The target is a DUF4189 domain-containing protein from Cognatishimia.

Target sequence: MRLNSAIISLIAFAFFAATPAYSGQCGYKECWGAIGLSRTGDTVVSISHWSEARAFKAAQENCGWNCAEMRTFKNACASIAQGKNGSWTWAKGRDRKDAEQIAHRLCSNQSHACKTLVSACSR

Starting nanobody, numbered sequentially along the chain: QVQLVESGGGSVQPGGSLRLSCVVSGYTFSSLSFGWFRQVPGKGLEWVSGIFRDGSLTYYADSVKGRFTISQDNAKNTVYLQMNSLKPEDTAMYYCAAGKFPFPDKRLYKYWGKGTQVTVSS

The two are predicted to dock like this:
Amino acid sequence: MRLNSAIISLIAFAFFAATPAYSGQCGYKECWGAIGLSRTGDTVVSISHWSEARAFKAAQENCGWNCAEMRTFKNACASIAQGKNGSWTWAKGRDRKDAEQIAHRLCSNQSHACKTLVSACSR
Amino acid sequence: QVQLVESGGGSVQPGGSLRLSCVVSGYTFSSLSFGWFRQVPGKGLEWVSGIFRDGSLTYYADSVKGRFTISQDNAKNTVYLQMNSLKPEDTAMYYCAAGKFPFPDKRLYKYWGKGTQVTVSS
Repeated sequence: MRLNSAIISLIAFAFFAATPAYSGQCGYKECWGAIGLSRTGDTVVSISHWSEARAFKAAQENCGWNCAEMRTFKNACASIAQGKNGSWTWAKGRDRKDAEQIAHRLCSNQSHACKTLVSACSR
Repeated sequence: QVQLVESGGGSVQPGGSLRLSCVVSGYTFSSLSFGWFRQVPGKGLEWVSGIFRDGSLTYYADSVKGRFTISQDNAKNTVYLQMNSLKPEDTAMYYCAAGKFPFPDKRLYKYWGKGTQVTVSS
């Protein structure tokens, strides 16, 4: 295998070899997470997985068959909000505050006294 | 418009094997998780097995674990349930279902087939 030293590709090649992070802080190109609620109202989270299936499995293991609602996300933050009437919403966002604000706004469209139940980032 | 069509049911003696097939039509096959459910007349719907949308995670009810295998063939848009070491208690109408996640909760499954009968008797 030949290396082309005349182009910046040697620097980019060496830089790639020296820096394991590609797109996410978790070290994977796609940093998958899962966020959810159990039937008893407990929240579940997993982050920093290299595939959707692994993120899903890790979160499911935390609530077993009581996982009623789950959502997966990648290279993003996610949040769940719930209002006084028991309704809940979820959203993805660019950062934690963005996800929380979107989920809260969606919750406020259908309930009162909305609270963030959980938020997490996987990037 | 997602449609699910089961086949492969029939009658077998105890200890026998059957493979159920569920052919899925529509462009959403790779975006769906699948489950098998069964129902004995006069009883509620029982979850049997589930498979995550990429095929890499499989789940089984304790009553079938080790005897049944769920799988999928993406090229044929088909989900299978291989049923080995069949028992009279496995006699039921078997339904294929598709939805968000392959959990036992039937409310997570939006699309349902019409079922295929499995009968295990001597």

Every structure and outcome below is a model's prediction, not a laboratory measurement.

What does R107S, in the binder's CDR3, do to the starting design?

Prediction: Predicted affinity is essentially unchanged. Neither version settles into a reliable pose on the target, so there are no contacts to compare. The starting design remains the parent sequence.

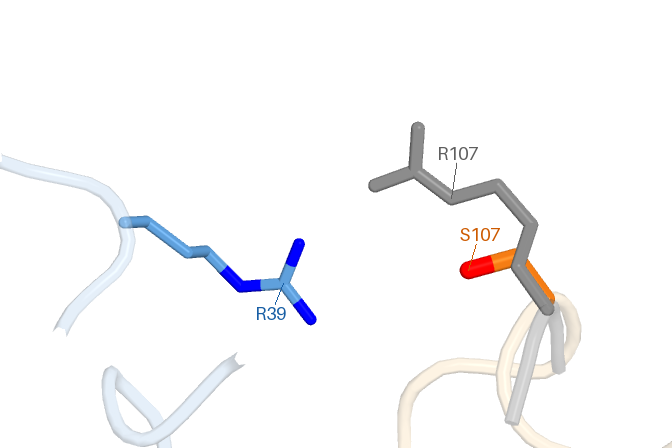
R107S near target R39, with the old side chain in gray, the new one in orange and the target in blue. In every panel, a dashed line is a polar contact in that particular model; the text follows the consensus of the predictions, so the two can differ.

How does an acid in place of a CDR3 aromatic ring, F103E, fare?

Prediction: The design underperforms in silico and is dropped. Its placement is as unresolved as that of the parent sequence, so contacts cannot explain why.

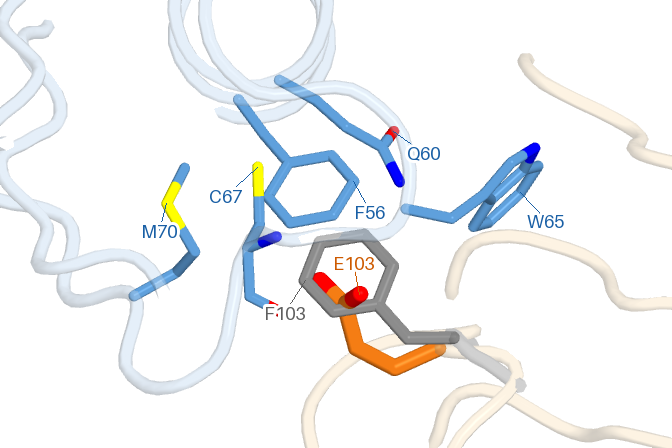
F103E with target F56, Q60, W65, C67 and M70.

What if F52G removes a side chain from CDR2?

Prediction: Predicted affinity falls, and F52 stays. Glycine gives up a hydrophobic surface and loosens the backbone, but without a dependable pose either explanation is conjecture.

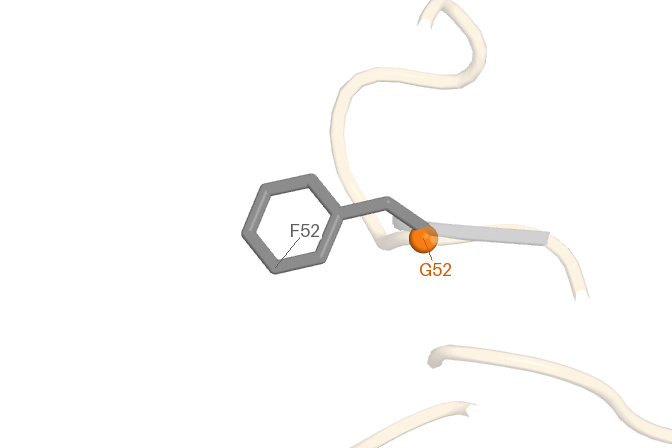
F52G, with the old binder laid onto the new pose and no target residue near enough to draw.

What comes of K100D+L108H+K110A, all in CDR3?

Prediction: The modelled interface improves, and this becomes the parent sequence. A defined pose emerges, with binder H108 hydrogen-bonded to the backbone of target A68, in a loop. Neither D100 nor A110 holds a steady contact with the target. Shedding positive charge may suit a site containing target R39 and R71, but no single substitution can take the credit.

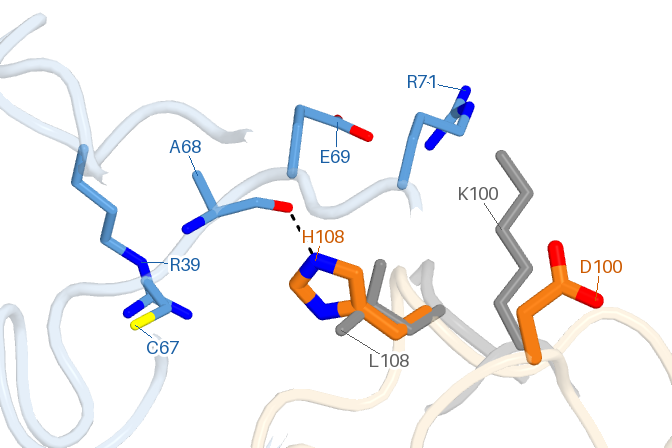
L108H and K100D with target R39, C67, A68, E69 and R71.

How does CDR3 respond to F101L+F103Y+P104G?

Prediction: Predicted affinity decreases, so the parent sequence stands. There, binder F101 rests against target F56, M70 and T72, binder F103 against target F56, C67 and M70, and binder P104 against target W65. The variant has no reliable pose, perhaps because it reshapes this largely hydrophobic patch while making the loop more flexible.

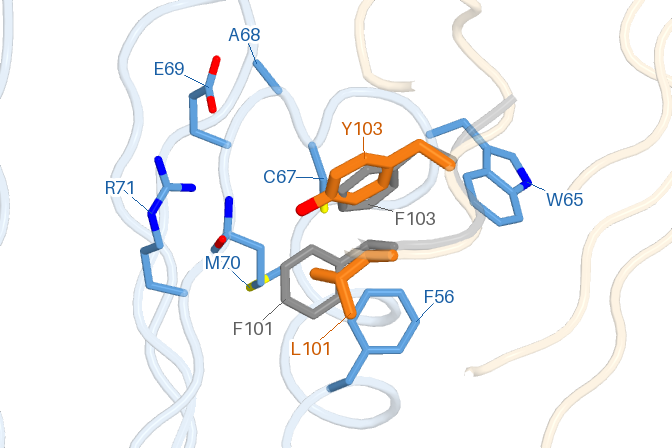
F103Y and F101L, laid onto the earlier design's pose, with target F56, W65, C67, A68, E69, M70 and R71.

What about Y59S+D105Y+H108W, spanning CDR2 and CDR3?

Prediction: The modelled interface deteriorates sharply, and the design is discarded. In the parent sequence, Y59 lies against target F56 and W65, D105 forms a salt bridge with target R39, and H108 bonds to the backbone of target A68. With the ring, the charge and the histidine all replaced, the binder can no longer be placed with confidence.

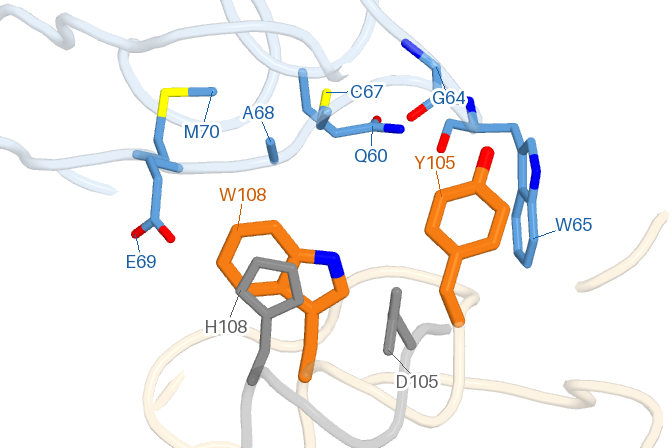
H108W and D105Y with target Q60, G64, W65, C67, A68, E69 and M70.

Where does F52Y+D105N+H108Y lead?

Prediction: Predicted affinity falls steeply, and none of these is kept. Binder F52 had packed against E52, A53 and F56 on the target's helix, and binder H108 had bonded to target A68; now no clear pose remains. Asparagine resembles aspartate in shape but cannot form the salt bridge to target R39. That is a plausible cause, though either tyrosine could contribute.

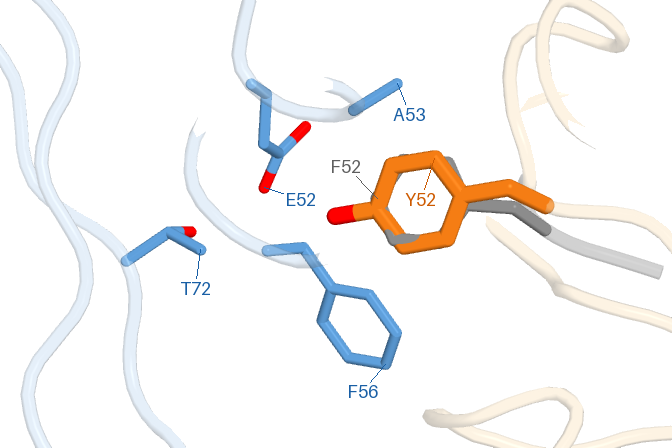
F52Y with target E52, A53, F56 and T72.

Does it matter which basic residue CDR2 carries, as in R53K?

Prediction: The design performs about the same in silico, and R53 is retained. The arginine both packs against target E52 and forms a salt bridge with it. Lysine preserves only the bridge, suggesting that charge is the main contribution here.

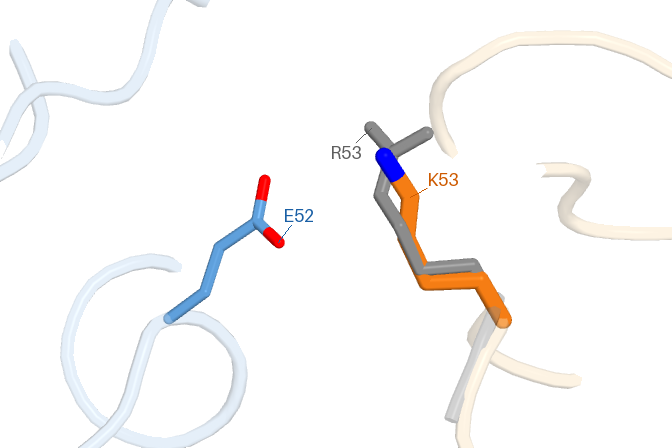
R53K beside target E52.

What happens when F103N puts a small amide in CDR3?

Prediction: Predicted affinity rises, and N103 joins the parent sequence. The phenylalanine had packed against target F56, C67 and M70, whereas asparagine only grazes target W65, C67 and A68. These contacts do not explain the gain. A small neutral residue may let the loop settle better, which would also fit the earlier loss with charged glutamate, albeit in another background.

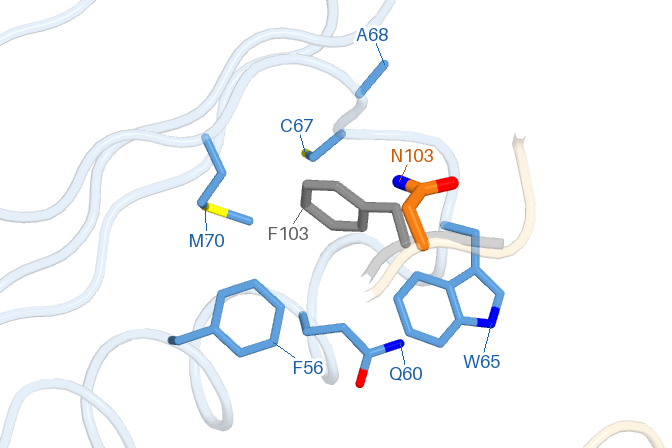
F103N with target F56, Q60, W65, C67, A68 and M70.

What is the effect of D54L+L57Y+H108V?

Prediction: This design underperforms the parent sequence in silico and is set aside. Binder position 54 loses its faint contact with target A53. Tyrosine at 57 keeps leucine's contacts with target A53 and K57 but not F56, and valine at 108 merely brushes target A68, without the hydrogen bond.

Elsewhere, binder W47 gains packing with target W65, binder F101 trades target T72 for E69, and binder D100 forms a salt bridge with target R71, while binder Y59 leaves target F56. The new contacts apparently do not make up for the losses, including the thinner cover over target F56.

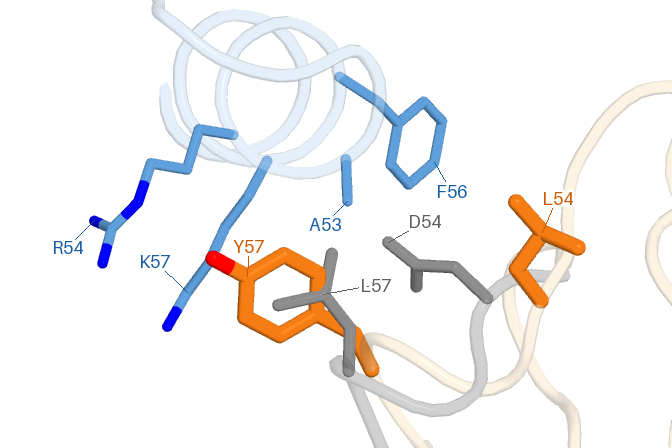
L57Y and D54L with target A53, R54, F56 and K57.

What does D105Q do on its own?

Prediction: Predicted affinity decreases greatly, so D105 stays. The salt bridge to target R39 disappears, glutamine makes only glancing contact with target W65, and the pose shifts. As a lone substitution, this is the clearest sign that the acid helps hold CDR3 in position.

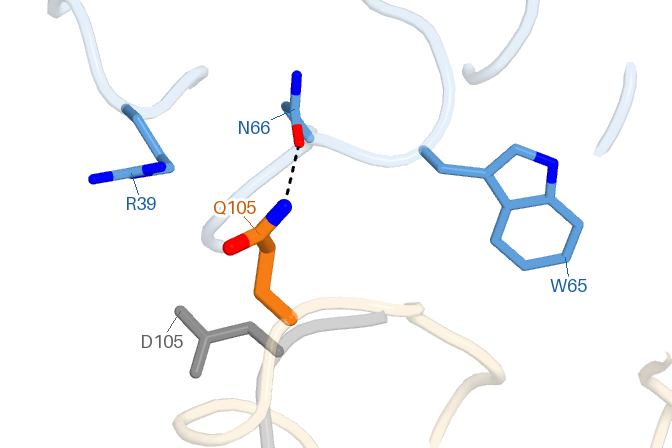
D105Q with target R39, W65 and N66.

And F101V, which exchanges one hydrophobic side chain for another?

Prediction: The modelled interface deteriorates, and F101 is kept. Its ring reaches from F56 on the target's helix to M70 and T72 on a target strand, while valine reaches only F56. Together with the earlier design containing leucine here, this suggests that size matters as well as hydrophobicity.

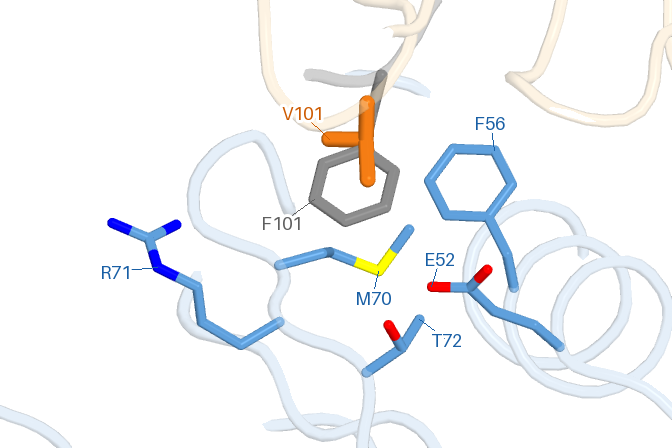
F101V with target E52, F56, M70, R71 and T72.

How does P104F+D105Q+H108F compare with the parent sequence?

Prediction: It underperforms by a wide margin in silico and is dropped. The new phenylalanines at 104 and 108 still pack against target W65 and A68 respectively, and binder N103 gains packing with target W65. However, the salt bridge to target R39 and the hydrogen bond to target A68 are gone, and binder Y59 loses target F56. Since D105Q alone was so costly, it may account for much of this result.

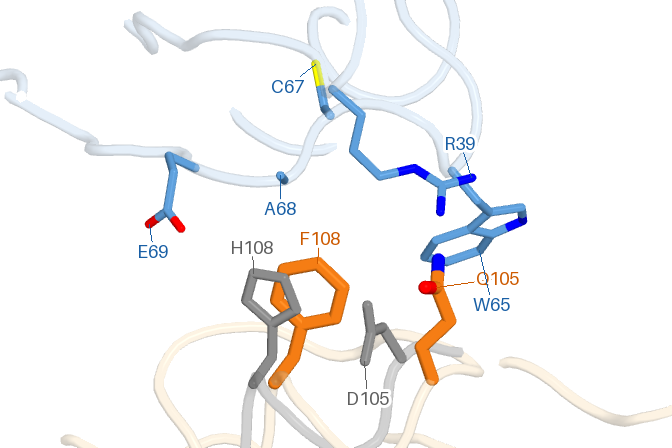
H108F and D105Q with target R39, W65, C67, A68 and E69.

What follows from S56A+L57P+P102I?

Prediction: Predicted affinity falls a long way, leaving the parent sequence in place. Binder S56 had only skimmed target A53, but binder L57 lay along target A53, F56 and K57, and binder P102 also met target F56. The variant has no dependable pose. Adding a proline to CDR2 and removing one from CDR3 could distort both loops where they meet the helix.

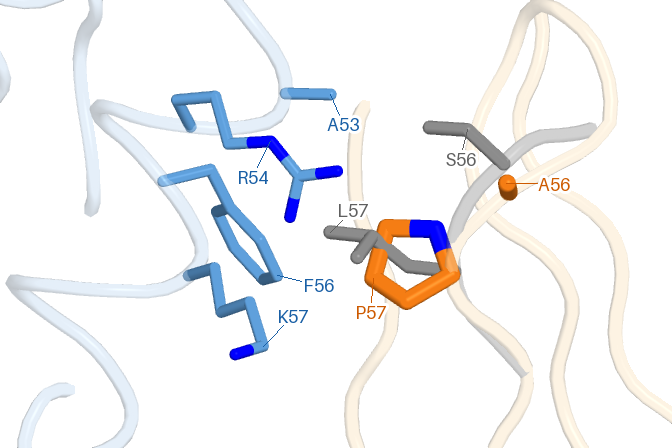
L57P and S56A, laid onto the earlier design's pose, with target A53, R54, F56 and K57.

Suppose the substitutions are D54L+L57Q+N103M: what then?

Prediction: The modelled interface deteriorates severely, and none is carried forward. Binder D54 and N103 had touched the target only lightly, so the loss of a clear pose may stem from making position 57 polar where it meets target A53, F56 and K57. The longer side chain at 103 or the lost charge at 54 could also be responsible.

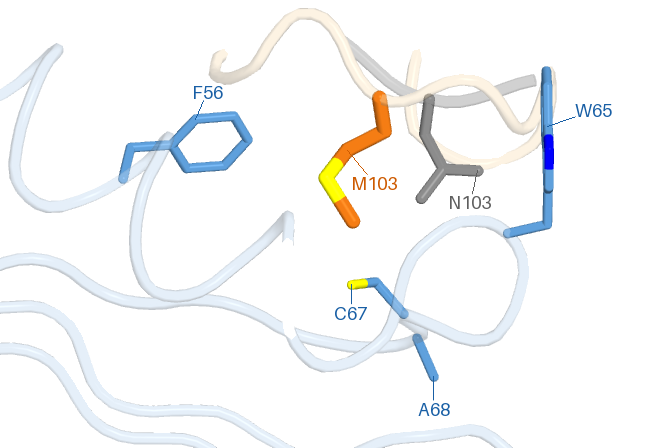
N103M with target F56, W65, C67 and A68.

How does a neutral amide in CDR2, R53N, perform?

Prediction: Predicted affinity decreases sharply, and R53 remains. Asparagine is short and uncharged, so it cannot replace the salt bridge to target E52, and the binder's placement becomes uncertain. Because lysine was tolerated, the likely requirement is a positive charge on a long side chain.

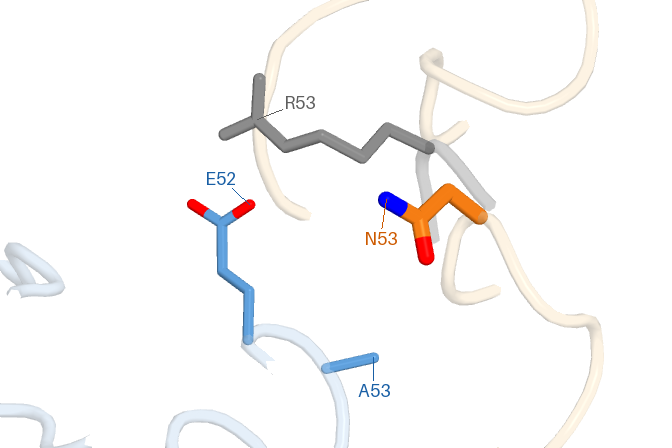
R53N with target E52 and A53.

What if H108L returns this CDR3 position to its starting residue?

Prediction: The design outperforms in silico and becomes the parent sequence. Leucine gives up the hydrogen bond to target A68 but still packs against that residue, and binder N103 now settles against target W65. The hydrogen bond therefore seems dispensable, and the earlier gain may have owed more to K100D or K110A. Valine and the larger aromatics appeared here only alongside other substitutions, so their own effects are unknown.

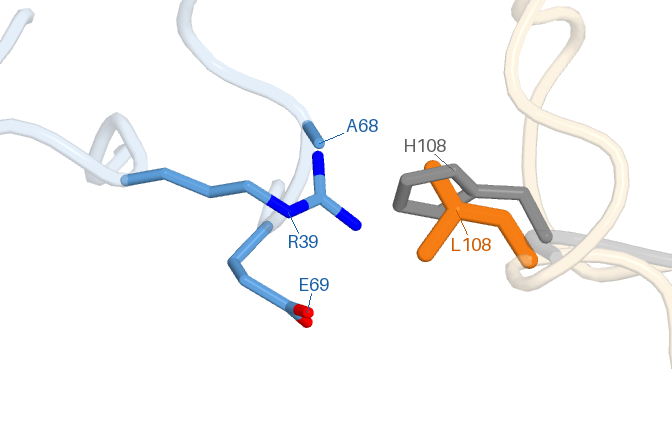
H108L with target R39, A68 and E69.

What does a proline in CDR3, K106P, change?

Prediction: Predicted affinity holds about level, and K106 is kept. Neither side chain makes a lasting contact with the target, which may explain the tolerance.

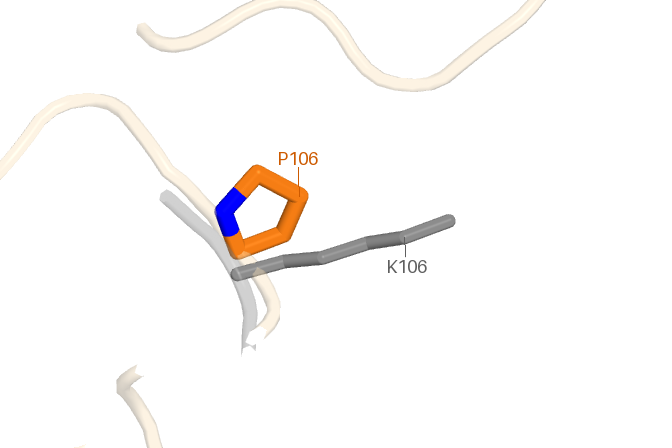
K106P, with no target residue near enough to draw.

The best design overall carries K100D+F103N+K110A. It far outperforms the starting nanobody in silico, although its interface is predicted with only moderate confidence.

Final sequence: QVQLVESGGGSVQPGGSLRLSCVVSGYTFSSLSFGWFRQVPGKGLEWVSGIFRDGSLTYYADSVKGRFTISQDNAKNTVYLQMNSLKPEDTAMYYCAAGDFPNPDKRLYAYWGKGTQVTVSS

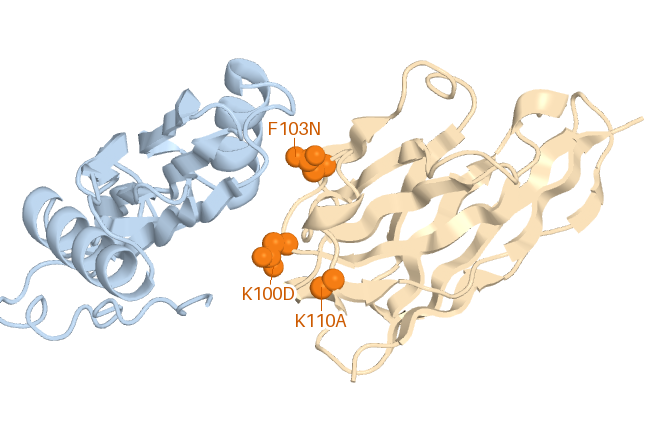
The whole final complex, with the target in pale blue, the binder in pale orange and the side chains that differ from the start as orange spheres.

What, then, does this target want from a binder? The predictions favor hydrophobic cover around target F56, supplied by binder F52, L57, Y59, F101 and P102, with a large ring at 101 that also reaches the target strand from M70 to T72. Binder Y59, N103 and P104 meet target W65. At binder 103 asparagine is preferred to phenylalanine, and at 108 leucine is preferred to histidine against target A68.

They also favor a long basic side chain at binder 53 for target E52 and aspartate at binder 105 for target R39. Binder R107 sits near the like charge of target R39, but its replacement was tried only before a pose emerged and made little difference. The clearest things to avoid are neutralizing binder 53 or 105 and shrinking 101; evidence from combined substitutions also argues against disturbing L57 and the other binder residues around target F56.